The target is a chemoreceptor zinc-binding domain-containing protein from Hymenobacter, possibly a single domain of it.

Target sequence: MNSESDIKQDFETALVKHMLFKSKLRSFLYGTQLAEGPVRDADQCGLGIWIQERWQGPLGSVSEWFELDRVHRQLHAEANKLMDMYQQGFQEQAREGLADLLPLTDRVPRLLQTIQDKLRTPR

Starting minibinder sequence: QKLSKKERRKELLKIAKKLAKYDDGLPEAMAGNKALADFQQSFNDAVEKFIDAGDRSLVESIQKIIDEIVEAYEKLANQ

Predicted complex (target, then binder):
Amino acid sequence: MNSESDIKQDFETALVKHMLFKSKLRSFLYGTQLAEGPVRDADQCGLGIWIQERWQGPLGSVSEWFELDRVHRQLHAEANKLMDMYQQGFQEQAREGLADLLPLTDRVPRLLQTIQDKLRTPR
Amino acid sequence: QKLSKKERRKELLKIAKKLAKYDDGLPEAMAGNKALADFQQSFNDAVEKFIDAGDRSLVESIQKIIDEIVEAYEKLANQ
């Protein structure tokens, strides 16, 4: 049985990894040079790696976990489009696209919270 | 010196709270401000190192970067 404290720390780490993705995307779209792979590719993203490591574990029994993976991959697909747009010279349009992405980015923390709550709820 | 598990969790929560605060609607007012973007990237780099190492010196560096970002936002918002 996992302790409640270990579960909380694990999910807090996942949340920070997600927030780093958002922060890196913003920095890129405002002209900062950085490693593009972790922003473009869900499998190189810290949150993506965190999800993959847990695919076979108890998290796989929670329906919101599949939605978390789907939303996360959708975010990287959209981020990739914005980064291409930026590099093609449509920089202001790319930055405007970031604002359109915010509702989708907000689903990740909600899904993480829901999954965490379900893992801690007594059977 | 390395942080305990409990101390590390505490600092992660502080970091998450600060990141969430700066994602709130103010970025439009800060559009095109390179110094803020560079501070944000310094913060990102420090947080990544902290996740890996959990070193107390990284906590201090992160707090200093947060303070600089807050000052910059307040100066720009004071218009």

All structures and outcomes described here are computed by a model, and none has been measured in the laboratory.

Problem. Round 1 makes A16M in the binder's first helix, where alanine only grazes target V16 and M19. What does a longer hydrophobic side chain do here?

Solution. It is predicted to impair binding, so the starting design remains the reference, the best so far. No reliable bound arrangement emerges. Methionine may need more room than this spot offers.

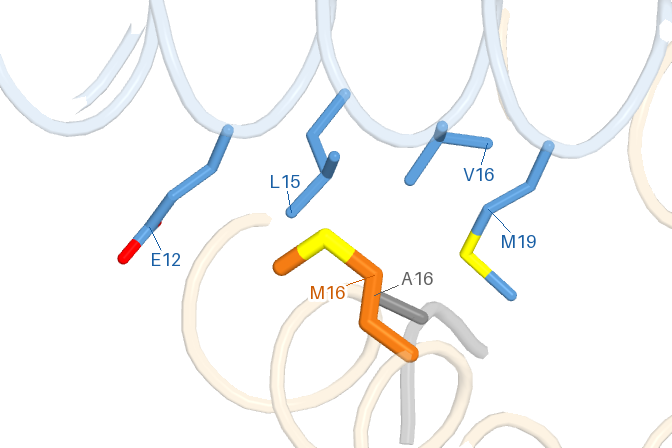
A16M near target E12, V16 and M19, with the old side chain gray, the new one orange and target residues blue. Dashes in these pictures mark polar contacts in a single prediction; the text goes by what most predictions agree on, which may be fewer bonds.

Problem. Round 2 tries R9V in the first helix. Arginine rests against target E12 and forms a salt bridge with it, but also lies near the like-charged target K8. How does valine compare?

Solution. The modelled interface is about as good as before, and the reference stays. Valine still touches E12, while binder P27 and M30 gain contacts with target Y30, and M30 also meets target R26. These gains and relief from repulsion may offset the lost salt bridge.

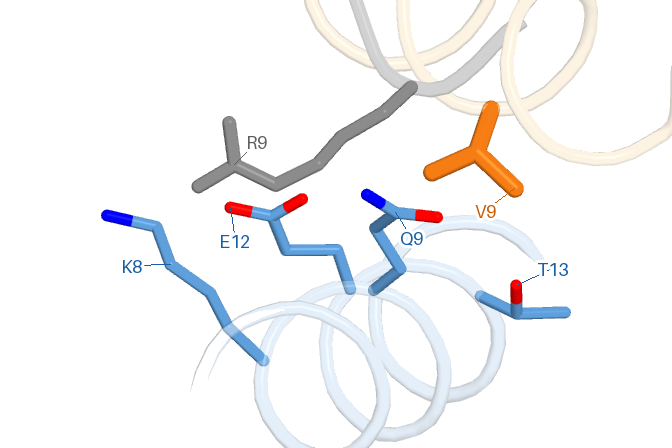
R9V beside target K8, Q9, E12 and T13.

Problem. Round 3 pairs L13Y in the first helix with Q40R in the second. Leucine leans on target E12, and glutamine hydrogen-bonds to target S23. What follows from enlarging both?

Solution. Predicted binding hardly changes, and neither mutation is kept. Tyrosine maintains the E12 contact, while arginine gives up the hydrogen bond and sits near the positive target R26. That looks costly, and the contacts do not explain why it is tolerated.

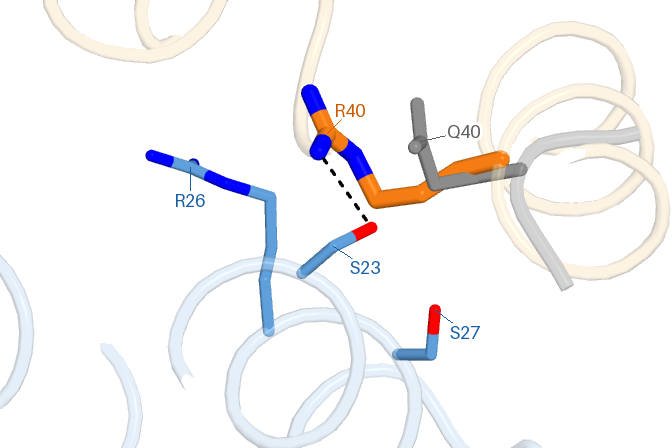
Q40R with target S23, R26 and S27.

Problem. Round 4 combines R8H and I15N, both in the first helix. Arginine brushes target Q9 and T13, and isoleucine brushes target V16. Do such light contacts matter?

Solution. The pair is computed to be unfavorable and is dropped. The model cannot place the binder with confidence. Asparagine is less hydrophobic and a poorer helix former than isoleucine, but the shorter reach of histidine could equally be responsible.

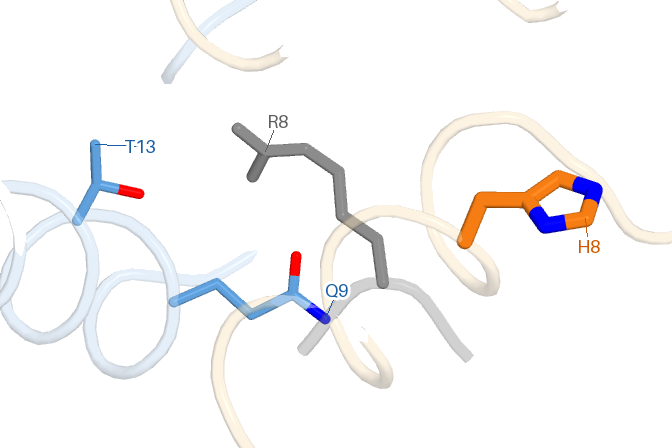
R8H near target Q9 and T13.

Problem. Round 5 introduces A37L in the second helix, where alanine is just within reach of target S27, Y30 and T32. How does leucine fare?

Solution. The modelled interface improves greatly, and this design becomes the reference. Leucine packs against target Y30. Binder Y22 now lies against target S23 and R26 and hydrogen-bonds to target S27, although binder L12 loosens from target V16. Covering the aromatic ring with a hydrophobic side chain probably helps seat this end of the binder.

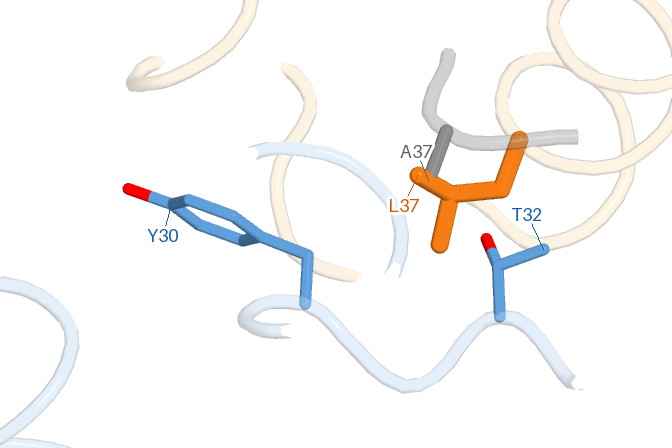
A37L beside target Y30 and T32.

Problem. Round 6 tests L13W with E48P. Leucine touches target E12, and the glutamate, in the second helix, forms a salt bridge with target K24. What is the effect?

Solution. The combination is predicted to impair binding severely and is discarded. No dependable complex is modelled. Proline is the likelier cause, since it removes the charge and disrupts helical hydrogen bonding, but the bulk of tryptophan may contribute.

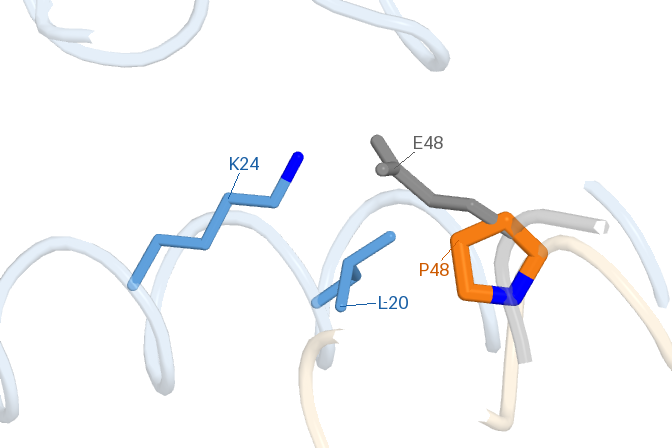
E48P near target L20 and K24.

Problem. Round 7 makes L12D. This first-helix leucine now only skims target Q9, T13 and V16. What happens when it becomes a charge?

Solution. The change is computed to be strongly unfavorable, so the reference stands. The binder's placement becomes uncertain. Aspartate is probably costly to shield from water beside V16, and target E12 may repel it.

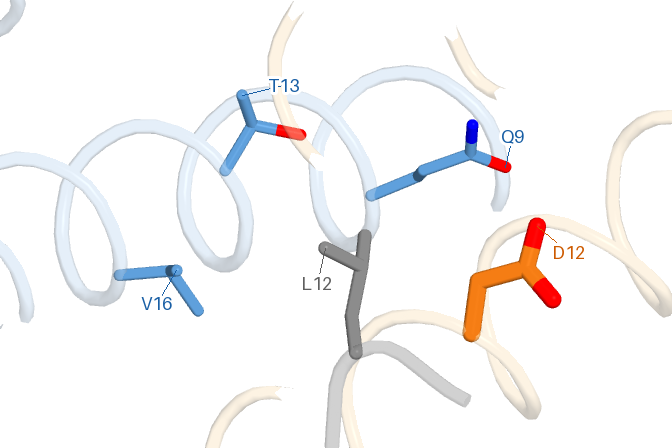
L12D, laid onto the reference pose, with target Q9, T13 and V16.

Problem. Round 8 applies R9V to the reference carrying L37. Arginine still contacts and pairs with target E12, close to target K8. What does valine do in this background?

Solution. This time the modelled interface deteriorates sharply, and arginine stays. Valine touches target Q9 instead of E12. Binder D23 gains a salt bridge with target R26, but binder L19 leaves target L20, and binder Y22 stops packing against target S23 and R26. The effect seems to depend on context, perhaps because this reference has packing to lose that the starting design lacked.

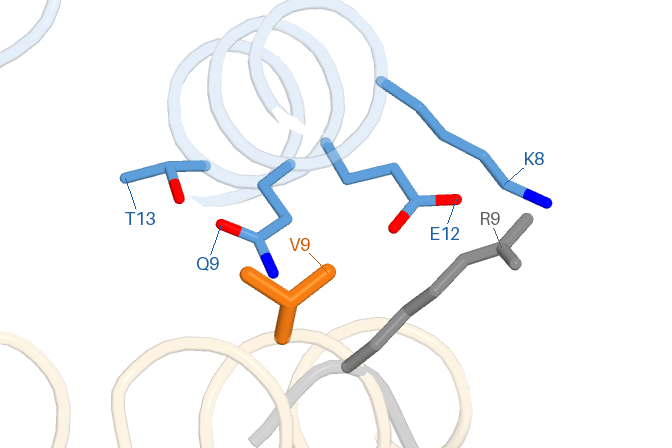
R9V alongside target K8, Q9, E12 and T13.

Problem. Round 9 tries Y22H in the first helix. Tyrosine lies against target S23 and R26 and hydrogen-bonds to target S27. How does a smaller ring compare?

Solution. Histidine is predicted to impair binding and is not adopted. It makes no lasting contact with the target, though binder R9 gains packing with target K8 and Q9. The smaller ring probably cannot span the surface that tyrosine covers.

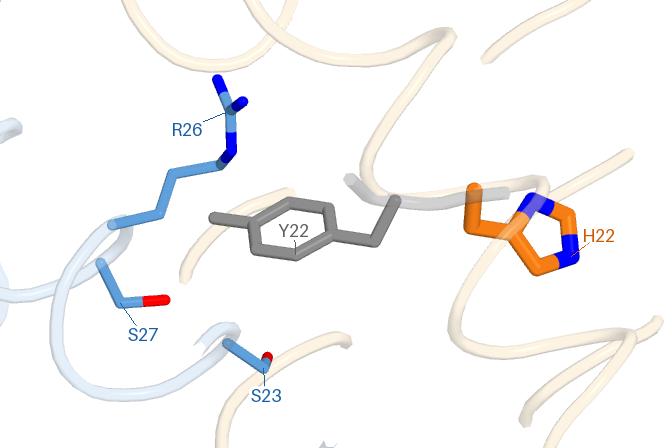
Y22H with target S23, R26 and S27.

Problem. Round 10 joins E28M, in the binder's loop, to N44D in the second helix. Glutamate hydrogen-bonds to target Y30, while asparagine touches target L20 and hydrogen-bonds to target S23. What comes of moving the negative charge?

Solution. The modelled interface deteriorates substantially, leaving the reference in place. Methionine finds no steady partner, whereas aspartate preserves asparagine's contacts. Binder L19 and Y22 both lose packing. A charge beside hydrophobic L20 or the altered loop could be responsible, and this round cannot separate them.

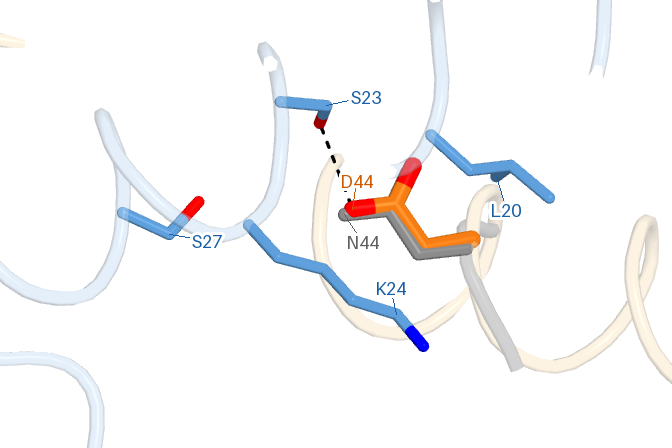
N44D among target L20, S23, K24 and S27.

Problem. Round 11 makes L12A and E28S. Leucine lightly touches target Q9, T13 and V16, and glutamate hydrogen-bonds to target Y30. What does trimming both do?

Solution. It is computed to be highly unfavorable, and both are set aside. No convincing bound structure results. Alanine may offer too little hydrophobic surface, and serine may fall short of Y30.

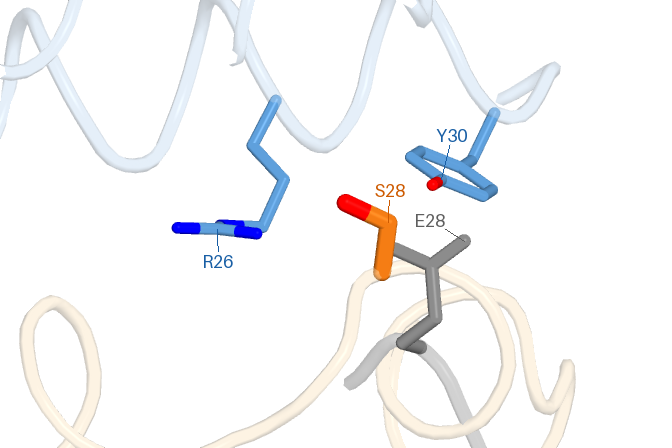
E28S near target R26 and Y30.

Problem. Round 12 brings K5R and L12M to the first helix. Lysine forms a salt bridge with target D6, and leucine skims target Q9, T13 and V16. How do these conservative swaps fare?

Solution. Together they are predicted to impair binding, so neither is carried forward. Arginine keeps the salt bridge and packs against D6, and methionine settles against T13 and V16. Farther along, binder D23 loses its salt bridge with target K22. Closer local packing may come at the expense of the fit elsewhere.

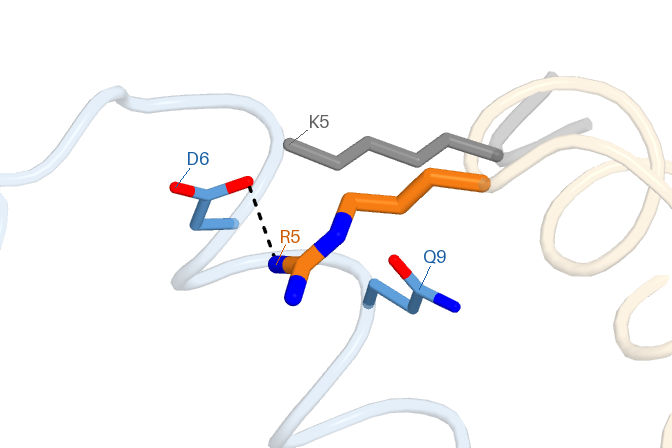
K5R beside target D6 and Q9.

Problem. Round 13 combines I15V in the first helix with A31L in the loop. Isoleucine grazes target V16, and alanine rests on target Y30. What if one shrinks and the other grows?

Solution. The modelled interface deteriorates markedly, and the reference is unchanged. Valine has no steady target contact, and leucine stays on Y30. Binder Y22 loses its hold on target S23, R26 and S27, suggesting that one mutation or both disturb how the first helix sits.

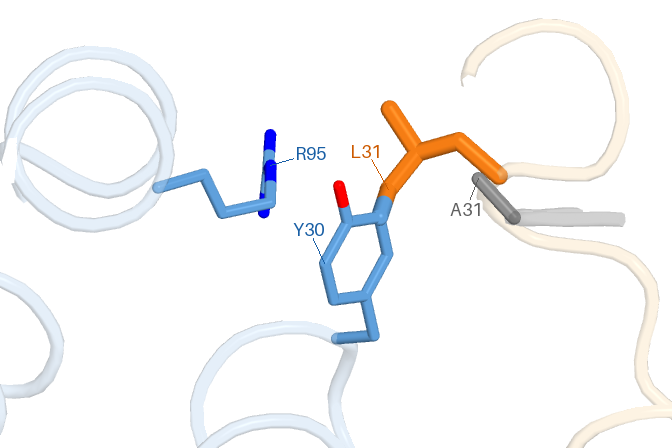
A31L with target Y30 and R95.

Problem. Round 14 tests Y22Q, replacing the tyrosine that contacts target S23, R26 and S27. Can a flexible polar side chain serve instead?

Solution. Glutamine is predicted to impair binding greatly, and tyrosine is retained. The model finds no trustworthy docking. Together with the histidine result, this suggests that hydrogen-bonding ability alone is insufficient and that the broad ring matters.

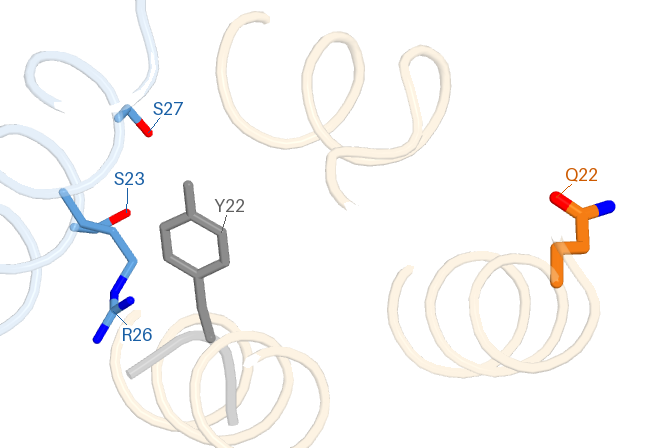
Y22Q, superimposed on the reference pose, near target S23, R26 and S27.

Problem. Round 15 pairs R9K with A31R. Arginine 9 bridges to target E12 near target K8, and the loop alanine touches target Y30. What is the net effect?

Solution. The pair is computed to be roughly neutral and does not replace the reference. Lysine leaves E12 and lies against K8. The new arginine packs against target Y30 and R26, despite sharing the latter's charge, and binder D23 gains a salt bridge with R26. These gains may balance the contacts that binder L19 and Y22 lose.

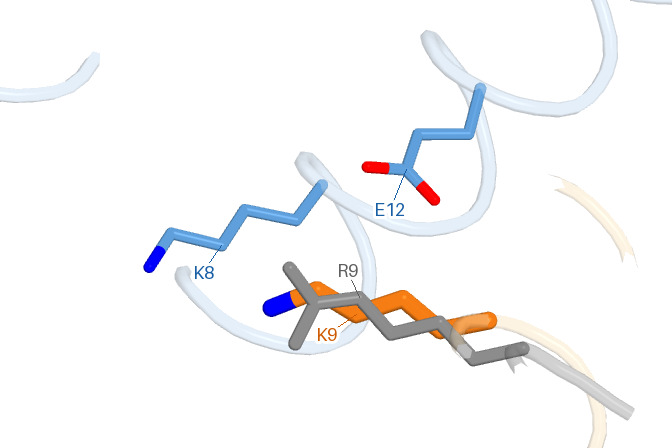
R9K next to target K8 and E12.

Problem. Round 16 makes L19R in the first helix, where leucine nestles against target M19 and L20. How does a long, charged side chain do?

Solution. The modelled interface deteriorates greatly, so leucine stays. Arginine hydrogen-bonds to target S23 but abandons the hydrophobic contacts. Binder K5 also loses its salt bridge with target D6, and binder R9 its packing with target E12. A polar contact seems a poor substitute for covering this nonpolar patch.

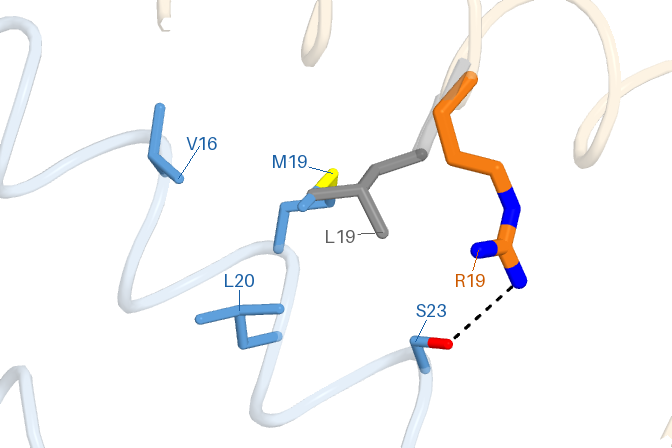
L19R among target V16, M19, L20 and S23.

Problem. Round 17 tries L19V with A31E. Leucine covers target M19 and L20, and alanine meets target Y30. What results?

Solution. This pair is computed to be very unfavorable and is not kept. No bound arrangement is well supported. Valine may be too short for the patch, though a charge against the tyrosine ring could also be costly.

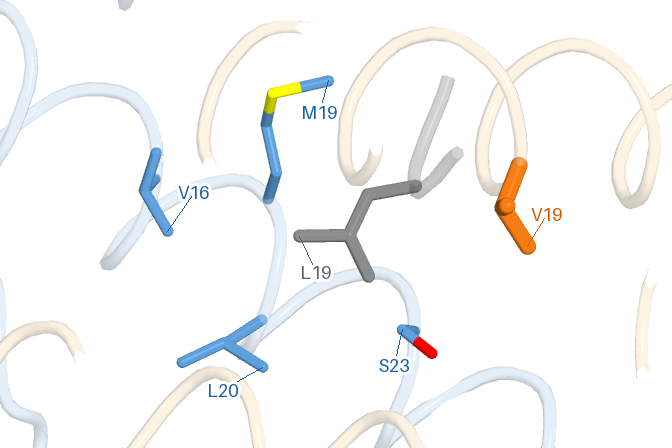
L19V, overlaid on the reference pose, with target V16, M19, L20 and S23.

Problem. Round 18 combines L12V in the first helix with I51L in the second. Leucine 12 skims target Q9, T13 and V16, and isoleucine rests against target K17. What does reshaping these hydrophobic side chains do?

Solution. It is predicted to improve binding greatly, and both mutations enter the new reference. Valine packs against target E12, and the new leucine against target V16. Binder R8 gains a hydrogen bond to target T13 and binder R9 meets target Q9, while binder E28 loses its bond to target Y30. The helices probably fit more snugly, though neither mutation can be credited alone.

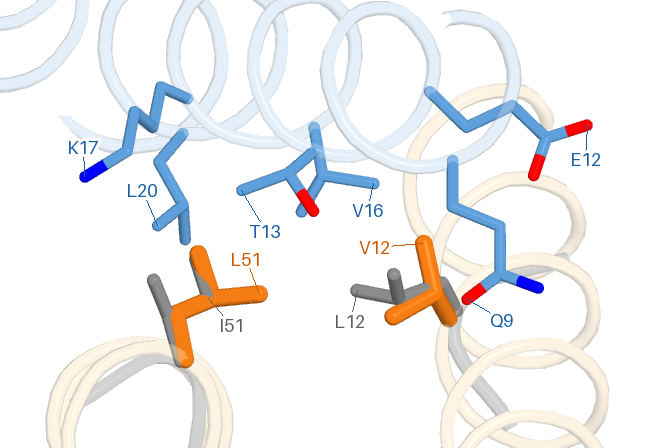
I51L and L12V with target Q9, E12, T13, V16, K17 and L20.

Problem. Round 19 introduces L19H where leucine still covers target M19 and L20. How does a polar ring compare?

Solution. The change is computed to be strongly unfavorable, and the reference holds. Histidine makes no stable contact, and the binder shifts. Binder K6 takes over the salt bridge to target D6 from binder K5, and binder R8 loses target T13. As with the other replacements here, leucine's hydrophobic reach appears to be what is missing.

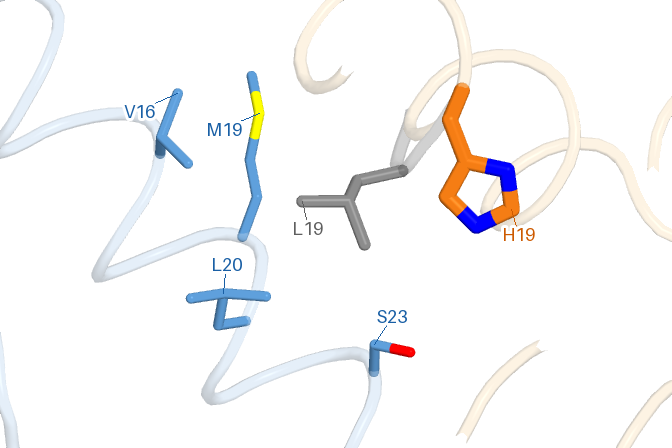
L19H near target V16, M19, L20 and S23.

The best design overall comes from round 18 and carries L12V, A37L and I51L. Its interface is modelled with confidence, and it is predicted to bind far better than the starting design.

Final sequence: QKLSKKERRKEVLKIAKKLAKYDDGLPEAMAGNKALLDFQQSFNDAVEKFLDAGDRSLVESIQKIIDEIVEAYEKLANQ

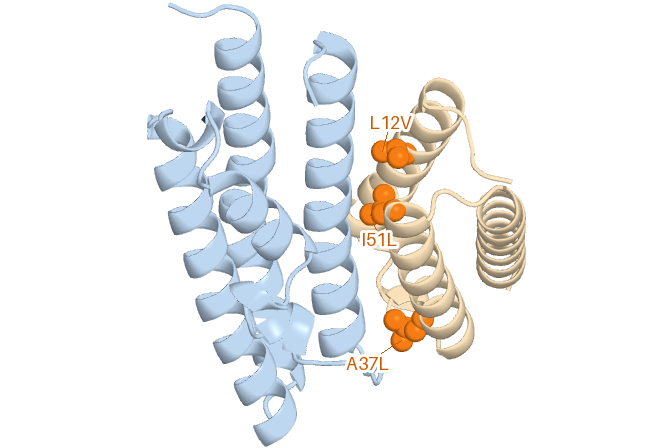
The final complex, with the target pale blue, the binder pale orange and side chains that differ from the start as orange spheres.

For this target, the predictions favor well-fitted hydrophobic side chains along its helical face: binder L19 on target M19 and L20, binder V47 on target L20, and binder L37 on target S27 and Y30. They also favor binder V12 and L51 as a pair, against target E12 and V16, and the full tyrosine ring at binder position 22, across target S23, R26 and S27.

Polar partners complete the modelled interface, though most were not tested singly. Binder K5, R9, D23 and E48 form salt bridges with target D6, E12, K22 and K24, respectively. Binder R8 hydrogen-bonds to target T13, and binder Q40 and N44 to target S23.

The predictions argue against charged or polar replacements for binder L19, aspartate at position 12, methionine at 16, smaller substitutes for Y22, and valine at 9 once L37 is present. Proline within the second helix is also suspect, although it was tried only alongside another mutation.